# Side-chain replacements in a minibinder against an Erysipelothrix antibiotic biosynthesis monooxygenase

Target monooxygenase: MLHKYKEIKRFEVTKDYSQIHMTNFMENSIVKGLPGFESIEMGLNSSNPDYDLVVISFTWESKEAFMNFKKSDAHLQSHKKRTPNPKILKYSATHFEVTDEWSQ

Starting 72-residue binder: EEIKVNAEDVDALIEYVKENPDLIGKRGLVTLDEEKFKDNFAMRLFKLDGVFYELVVWKEDGKFKFAAYEEQ

Predicted starting complex, target first:
């Protein structure tokens, strides 16, 4: 059975930057229509007084589809070196195989 | 413009890229110790001068390839 694969990106941004970050990220994302891409979701938590948390979740049909994207020329070109952004206070990413799910 | 790197493992490759940041945004070949790379794909996040980057390494046609790129 082919398990879905997910990547989650977490950004802690300054309070004045979350809407800009979310808009820019969605506009610059190239995943729509790529082989094996299923969905992208974006969320915001503003409860911490010192920063906003922006979370971006990608779902891929398989680990192979995710790996093929990460190796692709399209991905490399979209992630060319950029200048540091002081509005992004922290960044982390994780990826994993989905082993179980339930929905209604 | 083929880039070739010798590194014992993925951690050593990350340190090489940190020392040679002009490699960011490019692809290359890496000679790894096969005993230290059992998977066919690896990803590592690293930070350099306040910017977050990701390095990917994979096997292709009996060789190891890599790419490093900005992840923010």
């Amino acid at each position: 059975m082919l398990h879905k694969y997910k990547e989650i990106k977490r950004f802690e941004v300054t309070k004045d930057y979350s809407q800009i970050h979310m808009t820019n990220f969605m506009e610059n994302s190239i995943v729509k229509g790529l082989p094996g891409f299923e969905s992208i979701e974006m969320g915001l938590n503003s409860s911490n007084p010192d920063y906003d948390l922006v979370v971006i979740s990608f779902t891929w049909e398989s680990k192979e589809a995710f790996m093929n994207f990460k190796k692709s020329d399209a991905h490399l070109q979209s992630h060319k070196k950029r200048t540091p952004n002081p509005k992004i206070l922290k960044y982390s990413a994780t990826h994993f195989e989905v082993t179980d799910e339930w929905s209604q | 413009e083929e880039i070739k790197v010798n590194a014992e493992d993925v951690d050593a490759l990350i340190e090489y890229v940190k020392e040679n940041p002009d490699l960011i945004g490019k692809r290359g070949l890496v000679t790894l110790d096969e005993e230290k790379f059992k998977d066919n794909f690896a990803m590592r996040l690293f930070k350099l001068d306040g910017v977050f980057y990701e390095l990917v390494v994979w096997k292709e046609d009996g060789k190891f390839k890599f790419a490093a790129y900005e992840e923010q």

The site combined a helical stretch of the target, from F66 to K80, with the following loop and a strand surface bearing E7, K9, Y91 and H95. The starting binder met it with several strands and its C-terminal tail. All structures and outcomes here were computed rather than measured, so effects on binding are at best informed estimates. Each variant was compared with its parent, the best design at that point.

## 1. F41L and M43N

With F41L and M43N, the binder was predicted to bind less strongly. In the parent's third strand, F41 lay against target M67, K70 and K71, and M43 against target F66, K70 and H95. The variant could not be placed reliably on the target, leaving its contacts unknown, and the pair was dropped.

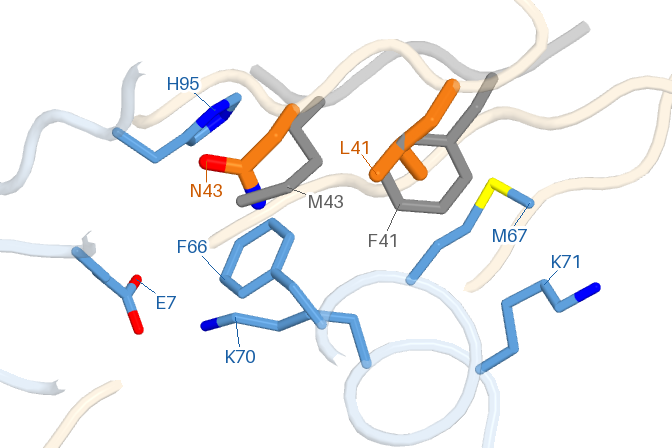
F41L and M43N near target E7, F66, M67, K70, K71 and H95, with old side chains gray, new ones orange and target residues blue. Here and below, any dashes link polar atoms that lie close in one sampled model; some don't hold up in repeat predictions, and the text doesn't count them.

## 2. Y53R

Predicted affinity after Y53R stood level with the parent's. Neither tyrosine nor arginine at this fourth-strand position made lasting contact with the target, which may explain why the added charge mattered little. The parent was kept.

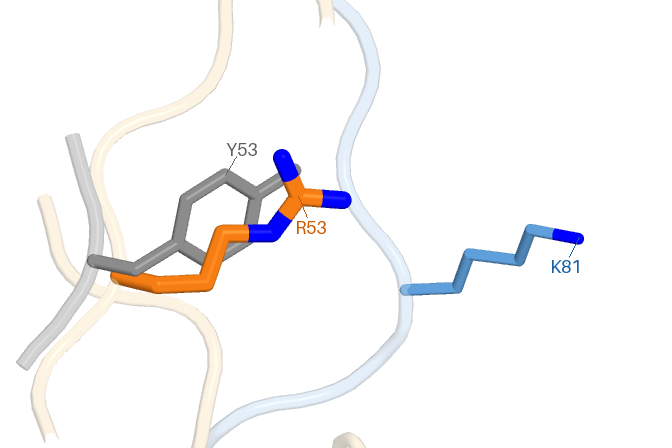
Y53R with target K81.

## 3. I24Q and Y69L

The modelled outcome of I24Q and Y69L was no real change in binding. Binder loop position 24, previously unengaged, gained packing and a hydrogen bond with target R82. In the fifth strand, L69 kept the tyrosine's contacts with target H75 and L76 but lost H79, whose backbone hydrogen bond to binder E70 also disappeared. Gains and losses may have cancelled, and neither replacement was retained.

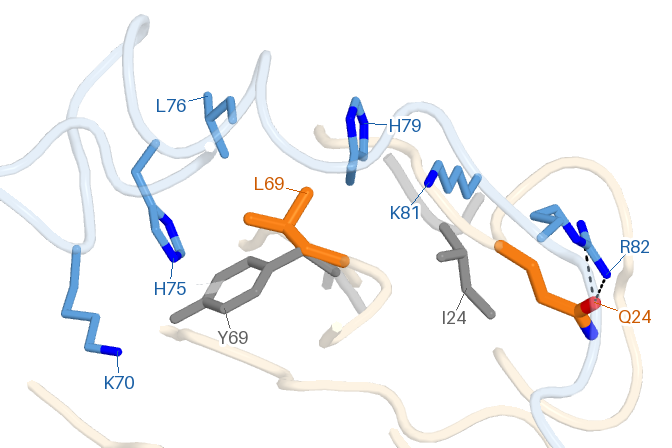
I24Q and Y69L with target H75, L76, H79 and R82.

## 4. M43A

Given M43A, the binder was expected to hold the target more strongly. Alanine gave up methionine's packing against target F66, K70 and H95, but its backbone formed a hydrogen bond to H95. Binder F41 now reached target F66, and binder E54 and V56 settled against target K70. Removing the long side chain probably let the sheet sit closer. This variant became the parent.

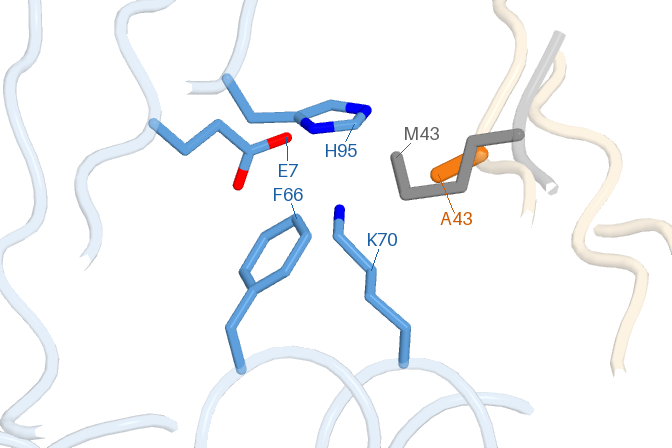
M43A with target E7, F66, K70 and H95.

## 5. E70L and E71A

Computed affinity after E70L and E71A rose above the parent's. At the end of the fifth strand, binder E70 had touched target H79, K81 and R82. Leucine still hydrogen-bonded to H79 through its backbone and lay along target R82, T83 and P84, a loop that may suit a nonpolar partner.

In the tail, binder E71 had formed salt bridges with target K9 and K70 but sat near the like-charged target E7. Alanine shed both attraction and repulsion while staying against target Y91. Both replacements were carried forward, their separate contributions unresolved.

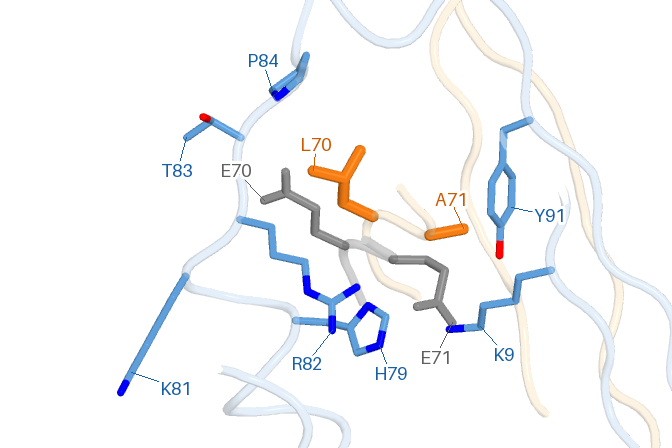
E70L and E71A with target K9, H79, R82, T83, P84 and Y91.

## 6. F52V

The predicted result of F52V was a gain in binding. This fourth-strand residue touched target Y91 before and after, while binder E54 recovered packing against target K70 that the previous step had lost. Valine is compact and favors strands, which may have improved the fit, although the contacts explain little. F52V was retained.

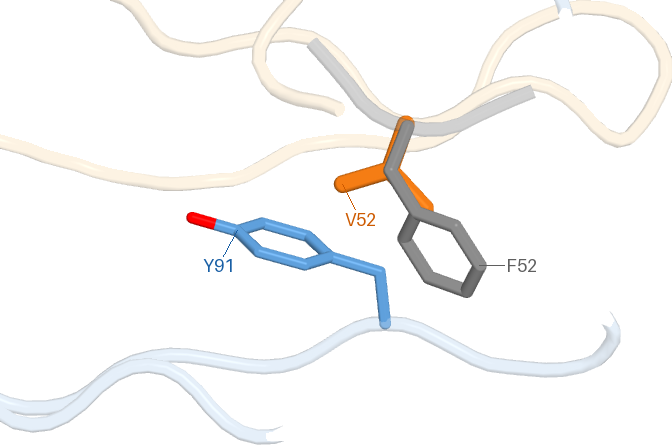
F52V with target Y91.

## 7. E54Q

Carrying E54Q, the binder was predicted to bind more weakly. The fourth-strand glutamate had packed against target K70 and formed a salt bridge with it, whereas glutamine offered only a hydrogen bond. The charge pair was apparently worth more than relief from repulsion by nearby target E7, and binder E54 stayed.

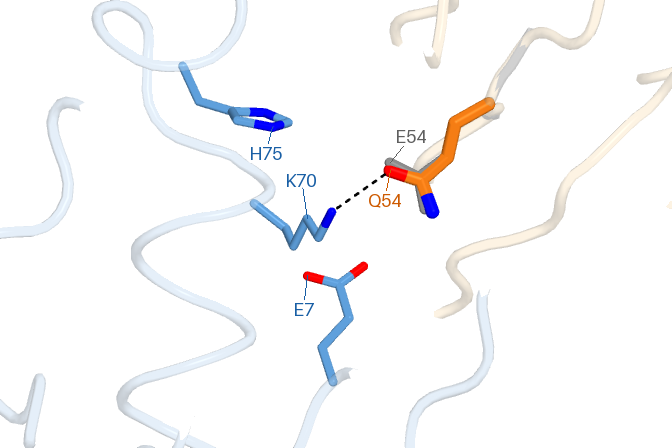
E54Q with target E7, K70 and H75.

## 8. L13F and L29K

Modelled affinity after L13F and L29K roughly matched the parent's. Neither position, in the binder's first helix and second strand respectively, engaged the target before or after. Contacts shifted elsewhere, with binder F41 reaching target K71 and binder E54 losing its packing on target K70. The pair was not adopted.

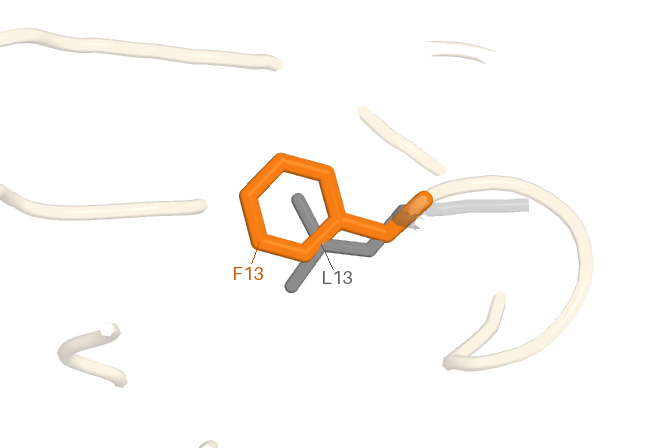
L13F, with no target residue close enough to be drawn.

## 9. A71L

The computed outcome of A71L was a large loss of binding. Leucine still touched target Y91 and gained a backbone hydrogen bond to target R82, but binder Q72 lost its own bond to that residue. The exchange suggests that the larger side chain displaced the tail. Alanine was kept.

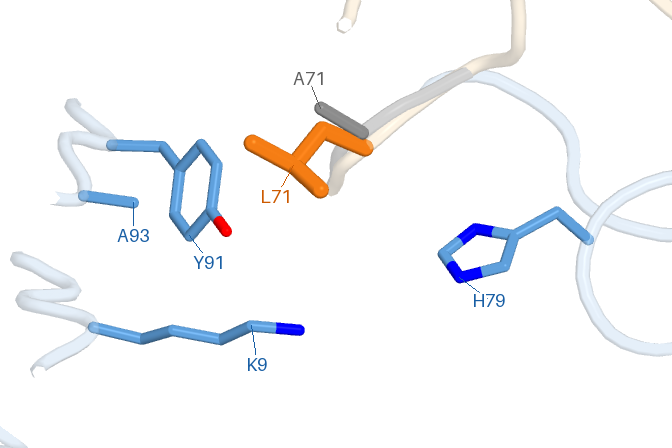
A71L with target K9, H79, Y91 and A93.

## 10. F41Y

With F41Y, the binder was expected to bind less strongly. Both rings rested on target F66, M67 and K70. However, the hydrogen bonds from binder R27 to target S72 and from binder A43 to target H95 were lost, as was binder E54's packing on target K70. Accommodating the hydroxyl may have shifted the sheet, and the parent remained.

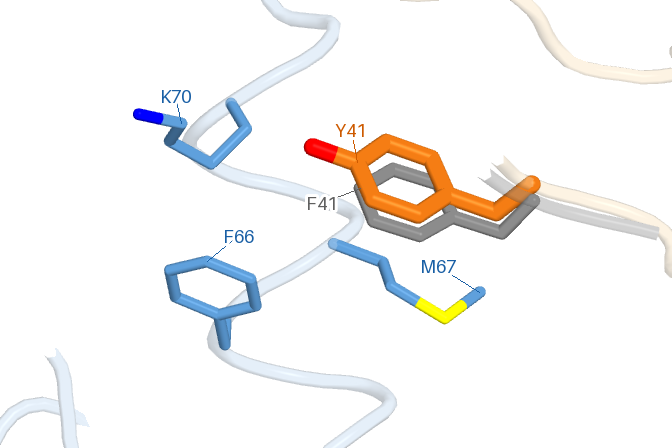
F41Y with target F66, M67 and K70.

## 11. F41Y and A71E

Predicted affinity after F41Y and A71E fell far below the parent's. Binder Y41 lacked phenylalanine's contact with target F66, and binder L45 left target Y91. Where alanine had only touched Y91, binder E71 added hydrogen bonds and a salt bridge to target K9, but again lay near target E7. Since F41Y alone cost less, the glutamate probably added to the loss through its bulk or charge. Neither replacement was kept.

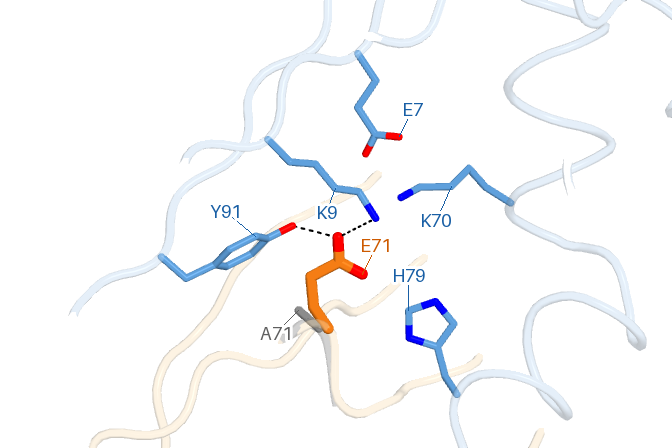
A71E with target E7, K9, K70, H79 and Y91.

## 12. F41P and Y69L

The modelled result of F41P and Y69L was a large loss of binding. Binder position 41 lost target F66 and K70, keeping M67, while position 69 lost target H75 and L76, keeping H79. Proline lacks both an aromatic ring and the amide hydrogen used in strand pairing. It seems the likelier cause, as Y69L had been tolerated alongside I24Q, though in an earlier parent. The pair was dropped.

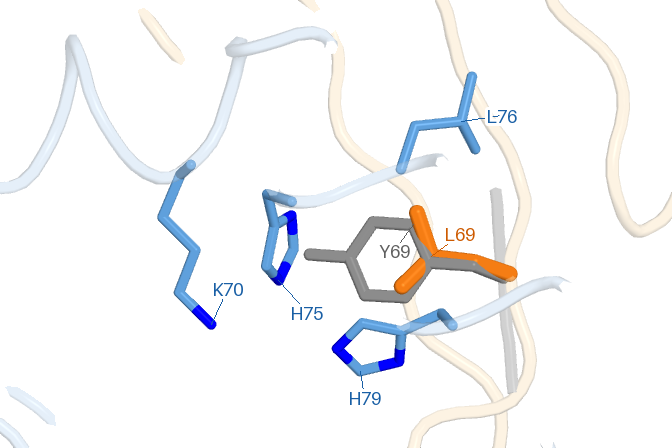
Y69L with target K70, H75, L76 and H79.

## 13. K63E

After K63E, the binder was predicted to bind about as strongly as before. This fifth-strand position had no persistent target contact with either charge, and the parent was unchanged.

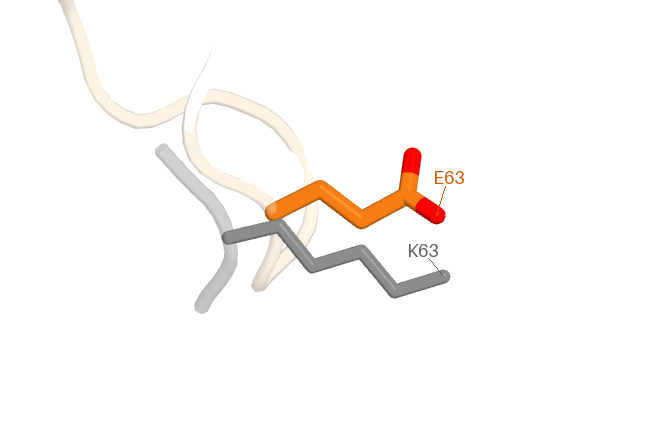
K63E, with no target residue near enough to appear.

## 14. A71Y

Computed affinity after A71Y stood far below the parent's. Beyond alanine's contact with target Y91, tyrosine reached target K9 and A93 and hydrogen-bonded to target E7 and K70. Binder L45, however, lost contact with Y91. As with leucine and glutamate, crowding may have outweighed the new interactions, and alanine stayed.

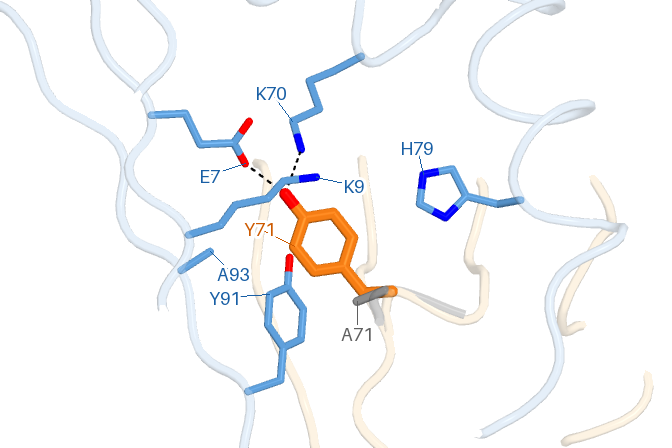
A71Y with target E7, K9, K70, Y91 and A93.

## 15. V57A and A67S

The predicted outcome of V57A and A67S was a gain in binding. Binder position 57, in the fourth strand, had no stable target contact either way. In the fifth strand, S67 touched target L76, which alanine had not. Binder R27 lost its hydrogen bond to target S72, and binder E54 its packing on target K70, so the contacts do not readily explain the gain. Both replacements were carried forward, with neither individually credited.

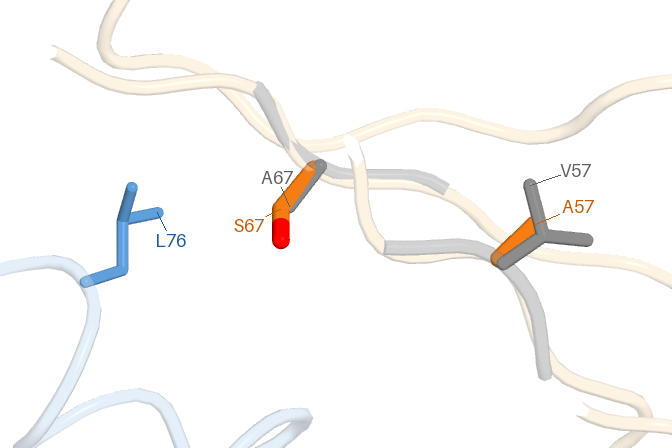
V57A and A67S with target L76.

## 16. A43S and S67F

With A43S and S67F, the binder was expected to bind about as well as the parent. Binder S43 preserved alanine's packing and backbone hydrogen bond with target H95. Binder F67 kept target L76 and added target K71, but binder R27 lost its contacts with both. The ring may simply have traded one set of interactions for another. The pair was not retained.

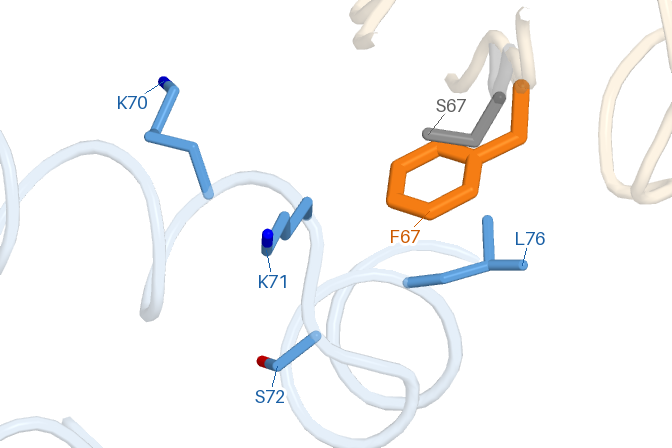
S67F with target K70, K71, S72 and L76.

## 17. D22S and Q72I

Modelled affinity after D22S and Q72I was level with the parent's. Binder loop position 22 remained unengaged. At the C terminus, isoleucine kept glutamine's backbone hydrogen bond to target R82 and its contacts with target I88 and Y91, and also reached target F11. The added nonpolar contact brought no evident benefit in this pairing, and the parent was kept.

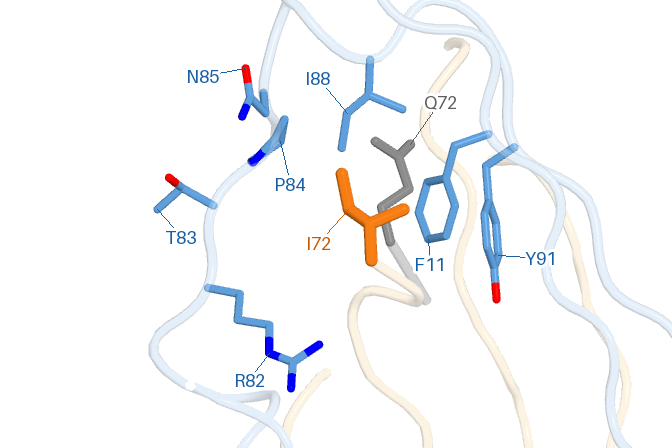
Q72I with target F11, R82, I88 and Y91.

## The final design and the target's preferences

The best design was variant 15, carrying M43A, F52V, V57A, A67S, E70L and E71A. It was predicted to bind far more strongly than the starting binder.

Final sequence: EEIKVNAEDVDALIEYVKENPDLIGKRGLVTLDEEKFKDNFAARLFKLDGVVYELVAWKEDGKFKFSAYLAQ

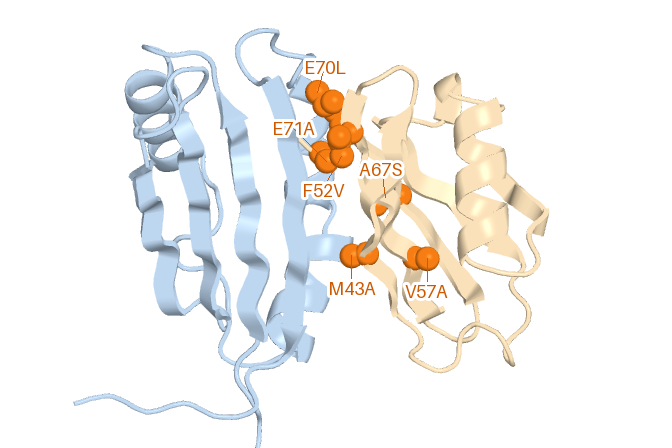
The final complex, with the target pale blue, the binder pale orange and side chains that differ from the start as orange spheres.

Against the target's helical stretch, the predictions favor phenylalanine at binder position 41, covering target F66, M67 and K70, and glutamate at 54, paired with target K70. Binder R27, W58, S67 and Y69 extend this surface across target K71, H75, L76 and H79, although none was tested alone.

Against the target's strands, they favor compact side chains: alanine at binder position 43 beside target H95, and valine at 52 and alanine at 71 beside target Y91. Binder L70 along the target loop, like A57 and S67, is supported only as part of a pair.

The predictions argue against tyrosine and probably proline at binder position 41, loss of the charge at 54 and, most consistently, larger residues at 71, even when they add hydrogen bonds or salt bridges.